The target was a DUF6894 domain-containing protein from an unclassified Bradyrhizobium, and the sequence used may be just one domain of it.

Target sequence: MPRYYFDVREAGSLAVDEEGIELLDIEAAQEAAARSLVDMARDALRRNSGDSTPHNLAIEVRDVAGPLLQAKFTVAADRPIR

The binder was an antibody Fv, numbered sequentially along each chain. Its residues are marked VH or VL.

Starting design: VH: QVQLQESGPGLVKPSETLSLTCTVSGGSIRPPLRSWGWIRQPPGKGLEWIGSILSSGTAYYNPSLKSRVTISVDTSKNQFSLKMNSMTAADTAVYYCARGGGYLGSASDYGGGASLDYWGQGTLVTVSS VL: QSALTQPPSVSGAPGQRVAISCTGSSANIGAGYPVHWYQQLPRTAPKLLIYGNSRRASGVPDRFSGSQSGTSASLVITGLQPEDEADYFCQSYDSSLSAAVFGTGTKVTVL

The predicted pose of the binder on its target:
């Protein structure tokens, strides 16, 4: 099975996945990234429940040949409803 | 190479709370797709999955233990922890921390079905007066 | 009553073949949840041998192999060595228990 690497970007900080993980194919890697992002976003919202600051999360997926895809999540409050 | 090490008291009084910490070295707890689990083994007996946690803080518990177990993670310290309330003699066991593998074709991996590719050496916890 | 049942013991002479069964149900192995296998030497932590039914973990000799069929799985050791004397456990996920389950364990004795 191909090996995929899942780097995590949070507020400009990058956590590099040096080990990677074997998955069936790129569709499996995309699903894994999306599910992981949802879990991470849920936890981030719980920690920041009183904070209106925008919160950006991304998982950057690559294989041995280089970058493949990116999953992004952004939460922000644009303006108050009058 | 990833290494895991359990720490905590080896002796707990009945009805008190067990508190264990697993320290991860030689690798980071932050990357996604790995789960971080607690498993116990009563002396001379088989293995029981207690629960697992993701670096995001989402935790999954064995329903048979869920009412008295809390697992937490501290990514800044590269650690995760177990608290188990209301300890009894039946809880005497070797407690292991372990790393769960990634997706192997099943969403149940987070529910403890993942392979456990790195284990701590284990710590014996005895519940006695 | 364990969700995954293994024979309590098996034995073989050096160089022989032994097989360890892991018998499950439609709620676990039969539902397609993968089987993993661990070796536990006396007074040590378990070590991953086989994951995803048949894949060998890094550094595991090719004399260890795993397979799955129906509601059961098997670990086979060929060319049995004295250092293979240990306890062996299977693991899967059980949807009815909503939990990982481990097999009852098998002691392998090298004669």
């Amino acid at each position: 099975m191909p090996r995929y690497y899942f780097d995590v970007r949070e507020a400009g900080s990058l956590a590099v996945d040096e080990e990677g993980i074997e998955l069936l194919d790129i569709e499996a890697a995309q699903e894994a990234a999306a599910r992981s992002l949802v879990d991470m976003a849920r936890d981030a919202l719980r920690r920041n429940s009183g904070d209106s600051t925008p919160h950006n999360l991304a998982i950057e997926v690559r294989d041995v040949a280089g970058p493949l895809l990116q999953a992004k999540f952004t939460v922000a409050a644009d303006r108050p409803i009058r | 190479q990833v290494q895991l090490q359990e720490s905590g008291p080896g002796l707990v009084k009945p009805s008190e709370t067990l508190s264990l910490t697993c320290t991860v070295s030689g690798g980071s707890i932050r990357p996604p797709l790995r789960s971080w689990g607690w498993i116990r083994q009563p002396p001379g007996k088989g293995l029981e999955w207690i629960g697992s946690i993701l670096s995001s803080g989402t935790a999954y518990y064995n329903p048979s233990l869920k009412s008295r177990v809390t697992i937490s993670v501290d990514t800044s310290k590269n650690q995760f922890s177990l608290k188990m309330n209301s300890m009894t003699a039946a809880d005497t066991a070797v407690y292991y921390c372990a790393r769960g593998g990634g997706y192997l074709g099943s969403a149940s991996d987070y529910g403890g079905g993942a392979s456990l590719d790195y284990w701590g050496q284990g710590t014996l916890v005895t519940v006695s007066s | 009553q364990s969700a995954l049942t293994q024979p309590p013991s098996v034995s073989g002479a050096p160089g022989q073949r032994v097989a360890i069964s892991c018998t499950g149900s439609s709620a676990n192995i039969g539902a397609g949840y993968p089987v993993h296998w661990y070796q536990q030497l006396p007074r040590t932590a378990p070590k991953l041998l086989i994951y995803g039914n048949s894949r060998r973990a890094s550094g595991v000799p090719d004399r260890f192999s795993g397979s799955q069929s129906g509601t059961s799985a098997s670990l086979v050791i060929t060319g049995l060595q004295p250092e293979d004397e240990a306890d062996y456990f299977c693991q899967s996920y059980d949807s009815s228990l909503s939990a990982a389950v481990f097999g009852t364990g098998t002691k392998v004795t090298v004669l």

The site combined strand residues F6, V8 and A15, a loop carrying acidic D17, E19 and E22 around hydrophobic I21, and a helical face including A32, D39 and M40. Initially, VH P32 and L33 in CDR-H1 covered target F6, VH R34 and R99 formed salt bridges with target E19, and VL R55 paired with target E22.

All structures were predicted, and every verdict on binding came from computed assessments of those interfaces, not from experiment. Each trial edited the reference, the best design up to that point, and was compared with it.

Trial 1 combined VH P32S and Y103N, and ranked worse. The proline had rested against target F6 and V8, while the CDR-H3 tyrosine had only grazed target E22 and L23. The variant could not be placed confidently. Serine offers less nonpolar surface and backbone restraint than proline, which may have mattered.

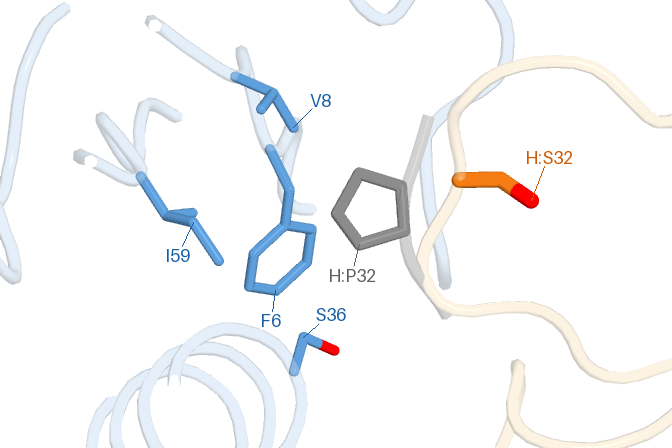
VH P32S is shown near target F6, V8, S36 and I59, with the old side chain gray, the new one orange and target residues blue. Only one of the repeated predictions is pictured each time, with dashes for its possible hydrogen bonds; the discussion ignores those that don't recur across predictions.

In trial 2, VH L33H and L104Y with VL R55I were predicted to be deleterious. No reliable pose emerged. Polar histidine probably suited the hydrophobic patch of target F6, I21 and A32 less well than leucine, and isoleucine could not reproduce the VL salt bridge to target E22. VH L104 had made no consistent contact.

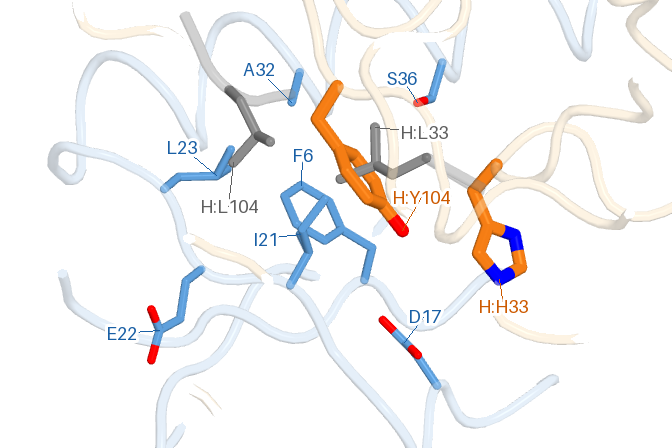
VH L33H and L104Y are shown with target residues including F6, I21 and A32.

Trial 3 paired VH P32S with S56E and was expected to reduce affinity. The binding geometry was again uncertain. Besides removing the proline, it put a negative charge where the CDR-H2 serine had met target D39 and M40, plausibly inviting repulsion from the aspartate.

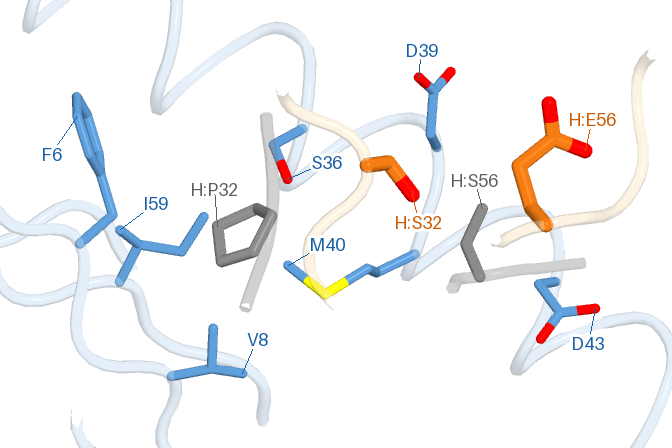
VH P32S and S56E are shown with target residues including F6, V8, D39 and M40.

Trial 4 introduced VH G57R and A107G, and was predicted to bind more tightly. The glycine in CDR-H2 had scarcely reached target D43, whereas arginine formed a salt bridge with it, despite lying near positive target R47. VH G107 just brushed target R35, and VH D117 no longer sat close to like-charged target E19. The salt bridge was the likeliest benefit, and both edits entered the reference.

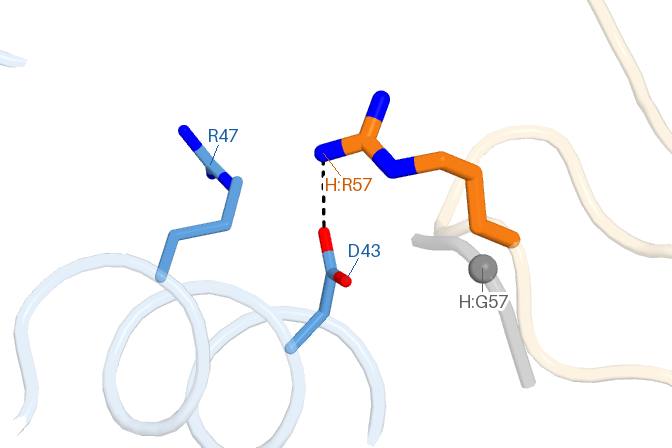
VH G57R is shown beside target D43 and R47.

With VH P31D and L33V, trial 5 ranked worse. Aspartate replaced a proline lying against target D17, bringing negative charge near both D17 and E19. The shorter valine kept target F6 but lost I21 and A32. New hydrogen bonds to target S36 and D39 apparently did not compensate.

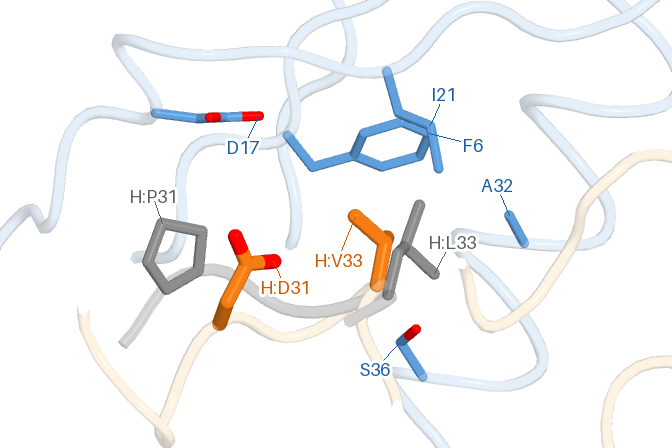
VH L33V and P31D are shown with target F6, D17, I21, A32 and S36.

The edits of trial 6, VH R30I and T58S, were predicted to be neutral. Isoleucine kept the contact with target A15 and added V8, but VH P32 exchanged V8 for S36, so coverage may simply have been redistributed. Serine, like threonine, stayed at the fringe of target D39 and R42. Neither edit was retained.

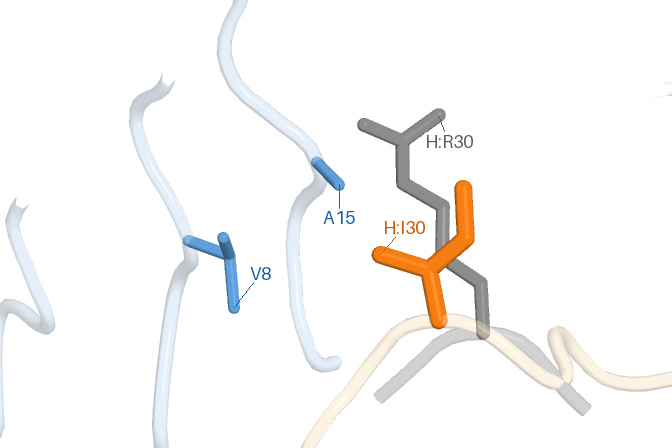
VH R30I is shown next to target V8 and A15.

Trial 7, VH G105P with S106D, was expected to enhance affinity greatly. Neither new CDR-H3 residue contacted the target consistently, and the serine had only skimmed target R35. Further along the loop, however, VH D109 gained a salt bridge to R35, and VH Y110 lay against that arginine and hydrogen-bonded to it. The edits may have favored a loop shape that presented these neighbors. Both were carried forward.

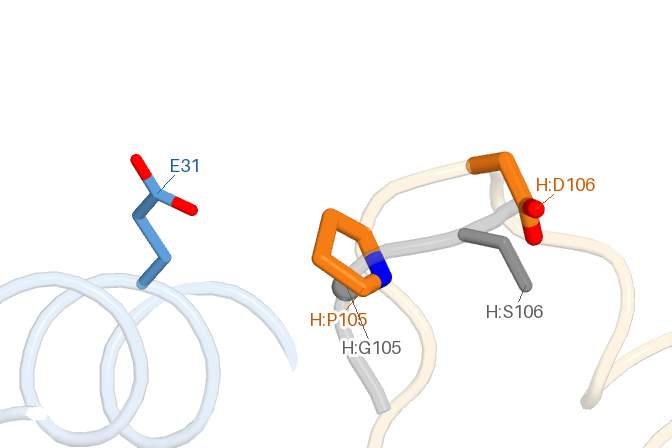
VH G105P and S106D are shown with target E31.

VH P32L and R99S, in trial 8, ranked far worse, and the complex had no dependable model. Serine could not replace the CDR-H3 arginine's salt bridge to target E19. Leucine preserved hydrophobicity at the position facing target F6 and V8, but lacked proline's compact ring. Either change could have been responsible.

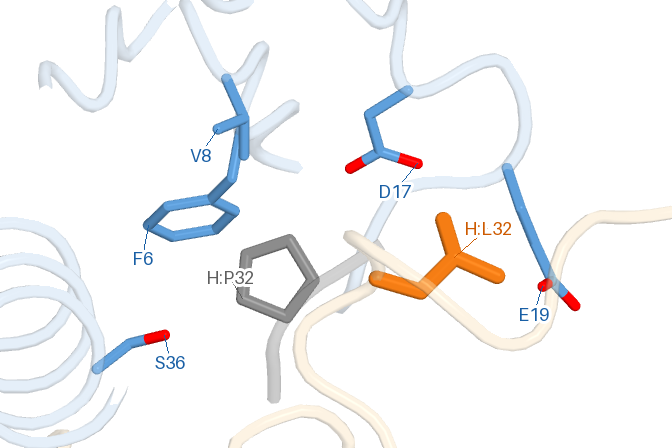
VH P32L is shown among target F6, V8, D17, E19 and S36.

Trial 9 made VH S56N, R57G and Y103H, and was predicted to bind much more weakly. Glycine removed the charge paired with target D43, asparagine enlarged the residue beside target D39 and M40, and histidine shrank a ring that by then lay across target E31, A32 and R35. Without a trustworthy pose, the new contacts were unknown.

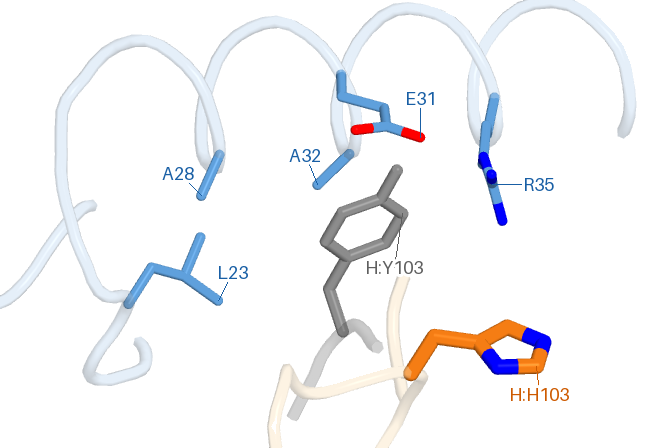
VH Y103H is shown with target L23, A28, E31, A32 and R35.

In trial 10, VH Y103L and Y110I were predicted to be strongly deleterious. Leucine touched target R35 and S36 but gave up E31 and A32. Isoleucine lost the second tyrosine's contacts, including hydrogen bonds to target R35 and D39. Tyrosine offers an arginine both a flat ring and a hydroxyl, which these aliphatic replacements could not supply.

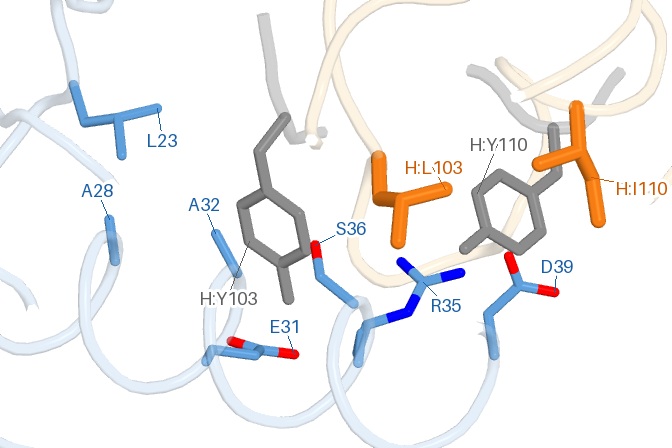
VH Y103L and Y110I are shown with target residues including E31, A32, R35 and D39.

Trial 11 brought together VH R30I, VH G102R and VL Y51W, and ranked worse. Isoleucine gained target A15, but the arginine found no lasting partner where glycine had lightly touched target I21. Tryptophan, at a framework position, lost the tyrosine's hydrogen bond to target E22, a possible source of the decline.

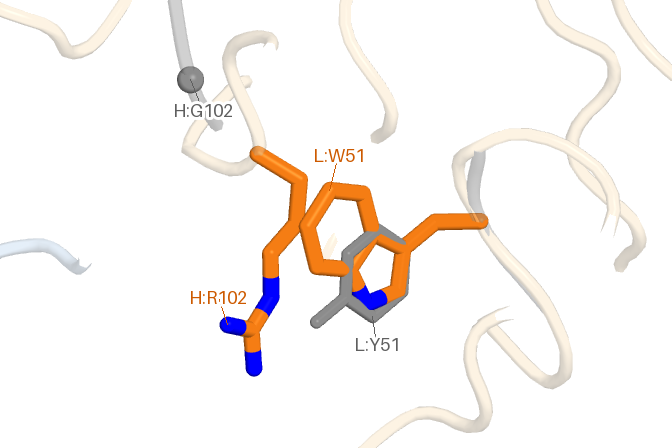
VH G102R and VL Y51W are shown with the old binder overlaid on the new pose and no target residue near enough to draw.

VH G102L and P105L were expected to reduce affinity sharply in trial 12. VH L102 remained as marginal to target I21 as the glycine had been. VH L105, unlike the proline, reached target A32 and made a backbone hydrogen bond to R35, but VH Y103 lost target E31 and A32. The new contacts perhaps came at the expense of the loop's shape.

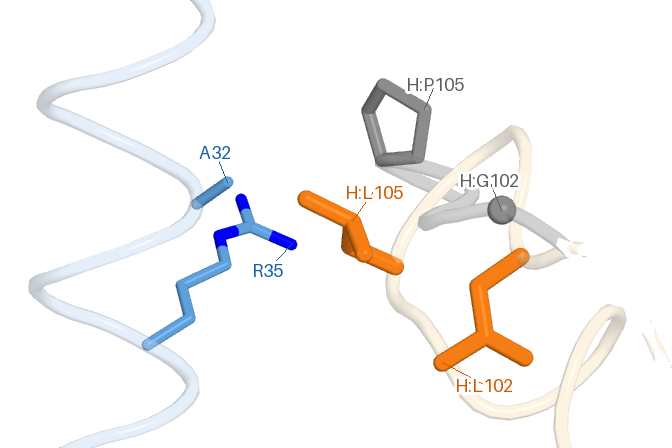
VH P105L and G102L are shown with target A32 and R35, the old binder superimposed on the new pose.

Trial 13 combined VH R30I, S56T and G101V, and was predicted to be beneficial. Isoleucine engaged target V8 and A15, threonine added target D43 to the serine's D39 and M40, and valine turned a glancing contact with target I21 into proper packing. VH R34 switched its salt bridge from target E19 to D17, while VH Y118 hydrogen-bonded to E19. Modest additions of nonpolar surface seemed to improve the fit, and all three edits joined the reference.

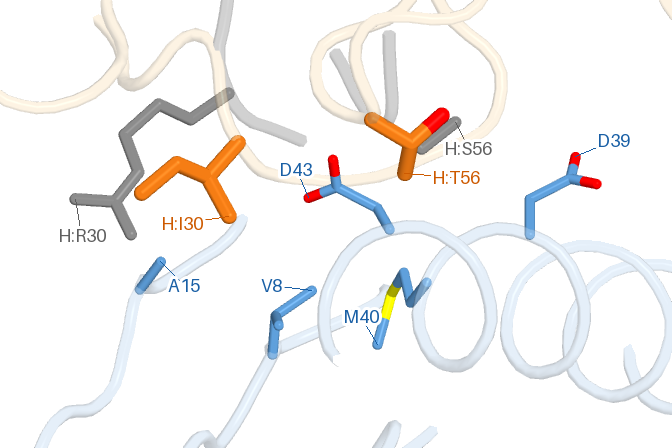
VH S56T and R30I are shown with target V8, A15, D39, M40 and D43.

For trial 14, VH P32S, R57G and D106S gave a far worse ranking. The model could not settle on a placement. The proline against target F6 and S36 was gone, as was the arginine paired with target D43 and the aspartate at the edge of target R35, so blame could not be apportioned.

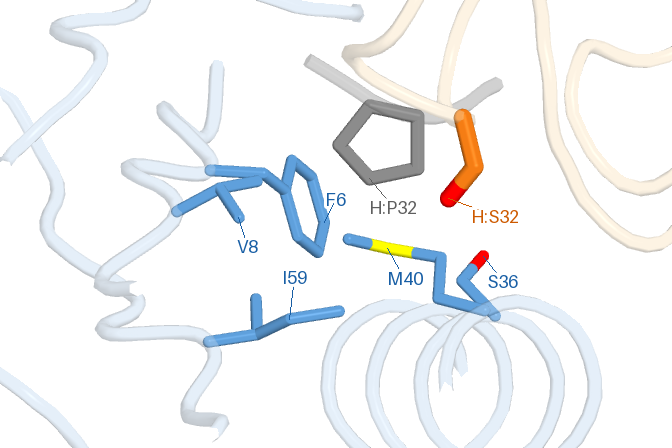
VH P32S is shown with target F6, V8, S36, M40 and I59.

Trial 15, with VH R99G and D106N, was predicted to bind far more weakly. Glycine abolished the salt bridge to target E19, and asparagine skirted target L24, A28 and E31 instead of R35. VH R34 also lost target I21. Removing two charges may have cost both an anchor and the positioning of CDR-H3.

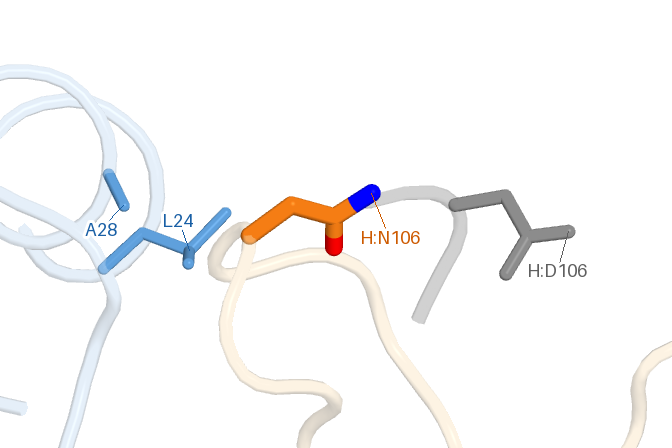
VH D106N is shown with target L24 and A28, the old binder overlaid on the new pose.

VH P31Q and Y103W ranked worse in trial 16. Glutamine had only slight contact with target D17, where proline had sat firmly. Tryptophan spread onto target L23, A28 and E31 while keeping A32 and R35, but lost the hydrogen bond to R35. VH I30 also left target V8 and A15, so the larger ring's wider reach came with losses elsewhere.

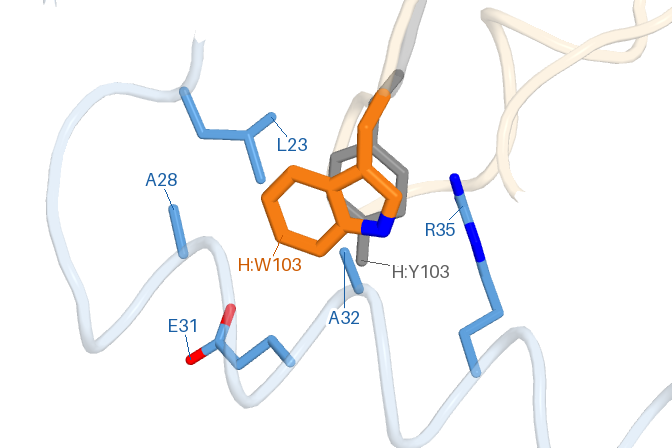
VH Y103W is shown against target L23, A28, E31, A32 and R35.

Trial 17 made VH R57Y and VL R55Y, and was expected to reduce affinity. The VH tyrosine still touched target D43 but could not form a salt bridge, and the VL tyrosine lost target M1. VH V101 also slipped off target I21. Relief from the like charge of target R47 was apparently insufficient.

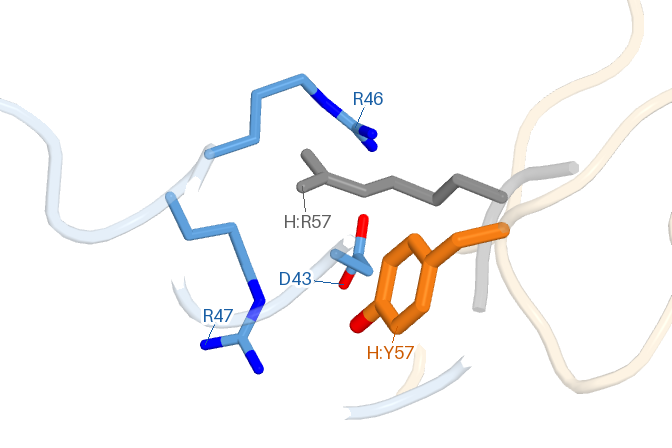
VH R57Y is shown with target D43, R46 and R47.

In trial 18, VH P31V and D106Q were predicted to be highly deleterious. Valine kept the contact with target D17, glutamine lost the aspartate's faint contact with target R35, and VH R34 lost target I21. These small changes did not explain so large a drop, and altered loop conformations were one possibility.

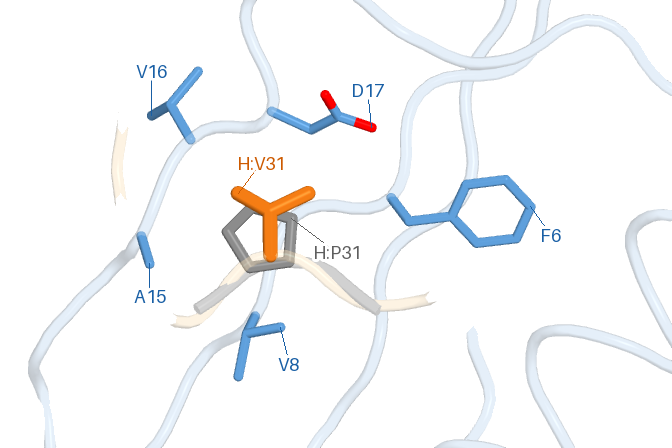
VH P31V is shown with target F6, V8, A15, V16 and D17.

The best design overall came from trial 13. It carried VH R30I, S56T, G57R, G101V, G105P, S106D and A107G, ranked far better than the start, and had a confidently predicted interface.

Final design: VH: QVQLQESGPGLVKPSETLSLTCTVSGGSIIPPLRSWGWIRQPPGKGLEWIGSILSTRTAYYNPSLKSRVTISVDTSKNQFSLKMNSMTAADTAVYYCARGVGYLPDGSDYGGGASLDYWGQGTLVTVSS VL: QSALTQPPSVSGAPGQRVAISCTGSSANIGAGYPVHWYQQLPRTAPKLLIYGNSRRASGVPDRFSGSQSGTSASLVITGLQPEDEADYFCQSYDSSLSAAVFGTGTKVTVL

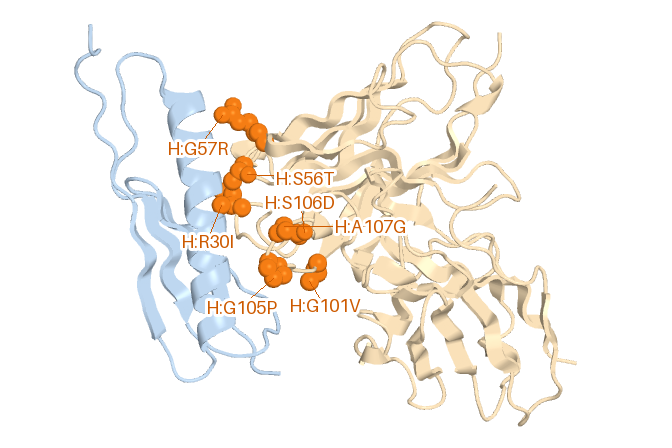
The final complex is shown with the target pale blue, the binder pale orange and side chains that differ from the start as orange spheres.

Because edits always came in groups, the lessons for single positions remained inferences. On the hydrophobic patch of target F6, I21 and A32, the predictions favored proline at VH 32, leucine at VH 33 and valine at VH 101. Proline at VH 31 suited target D17. Isoleucine at VH 30 covered target V8 and A15, though it also appeared in designs that did not improve.

For the target's acidic residues, the predictions favored arginines: VH R34 at D17, VH R99 at E19 and VH R57 at D43, with small, uncharged VH T56 beside D39 and M40. VH Y118 added a hydrogen bond to target E19, and VL R55 met target M1. At target A32 and R35, tyrosine was preferred at VH 103. VH P105 and D106 seemed to help indirectly, although the contacts of VH D109 and Y110 that came with them were not among those of the final model.

The changes to avoid, by these predictions, were acidic side chains at VH 31 or 56, shorter or polar ones at VH 33, bulky ones at VH 102, and replacement of the interface arginines, the contacting tyrosines, the prolines at VH 31, 32 and 105, or VH D106.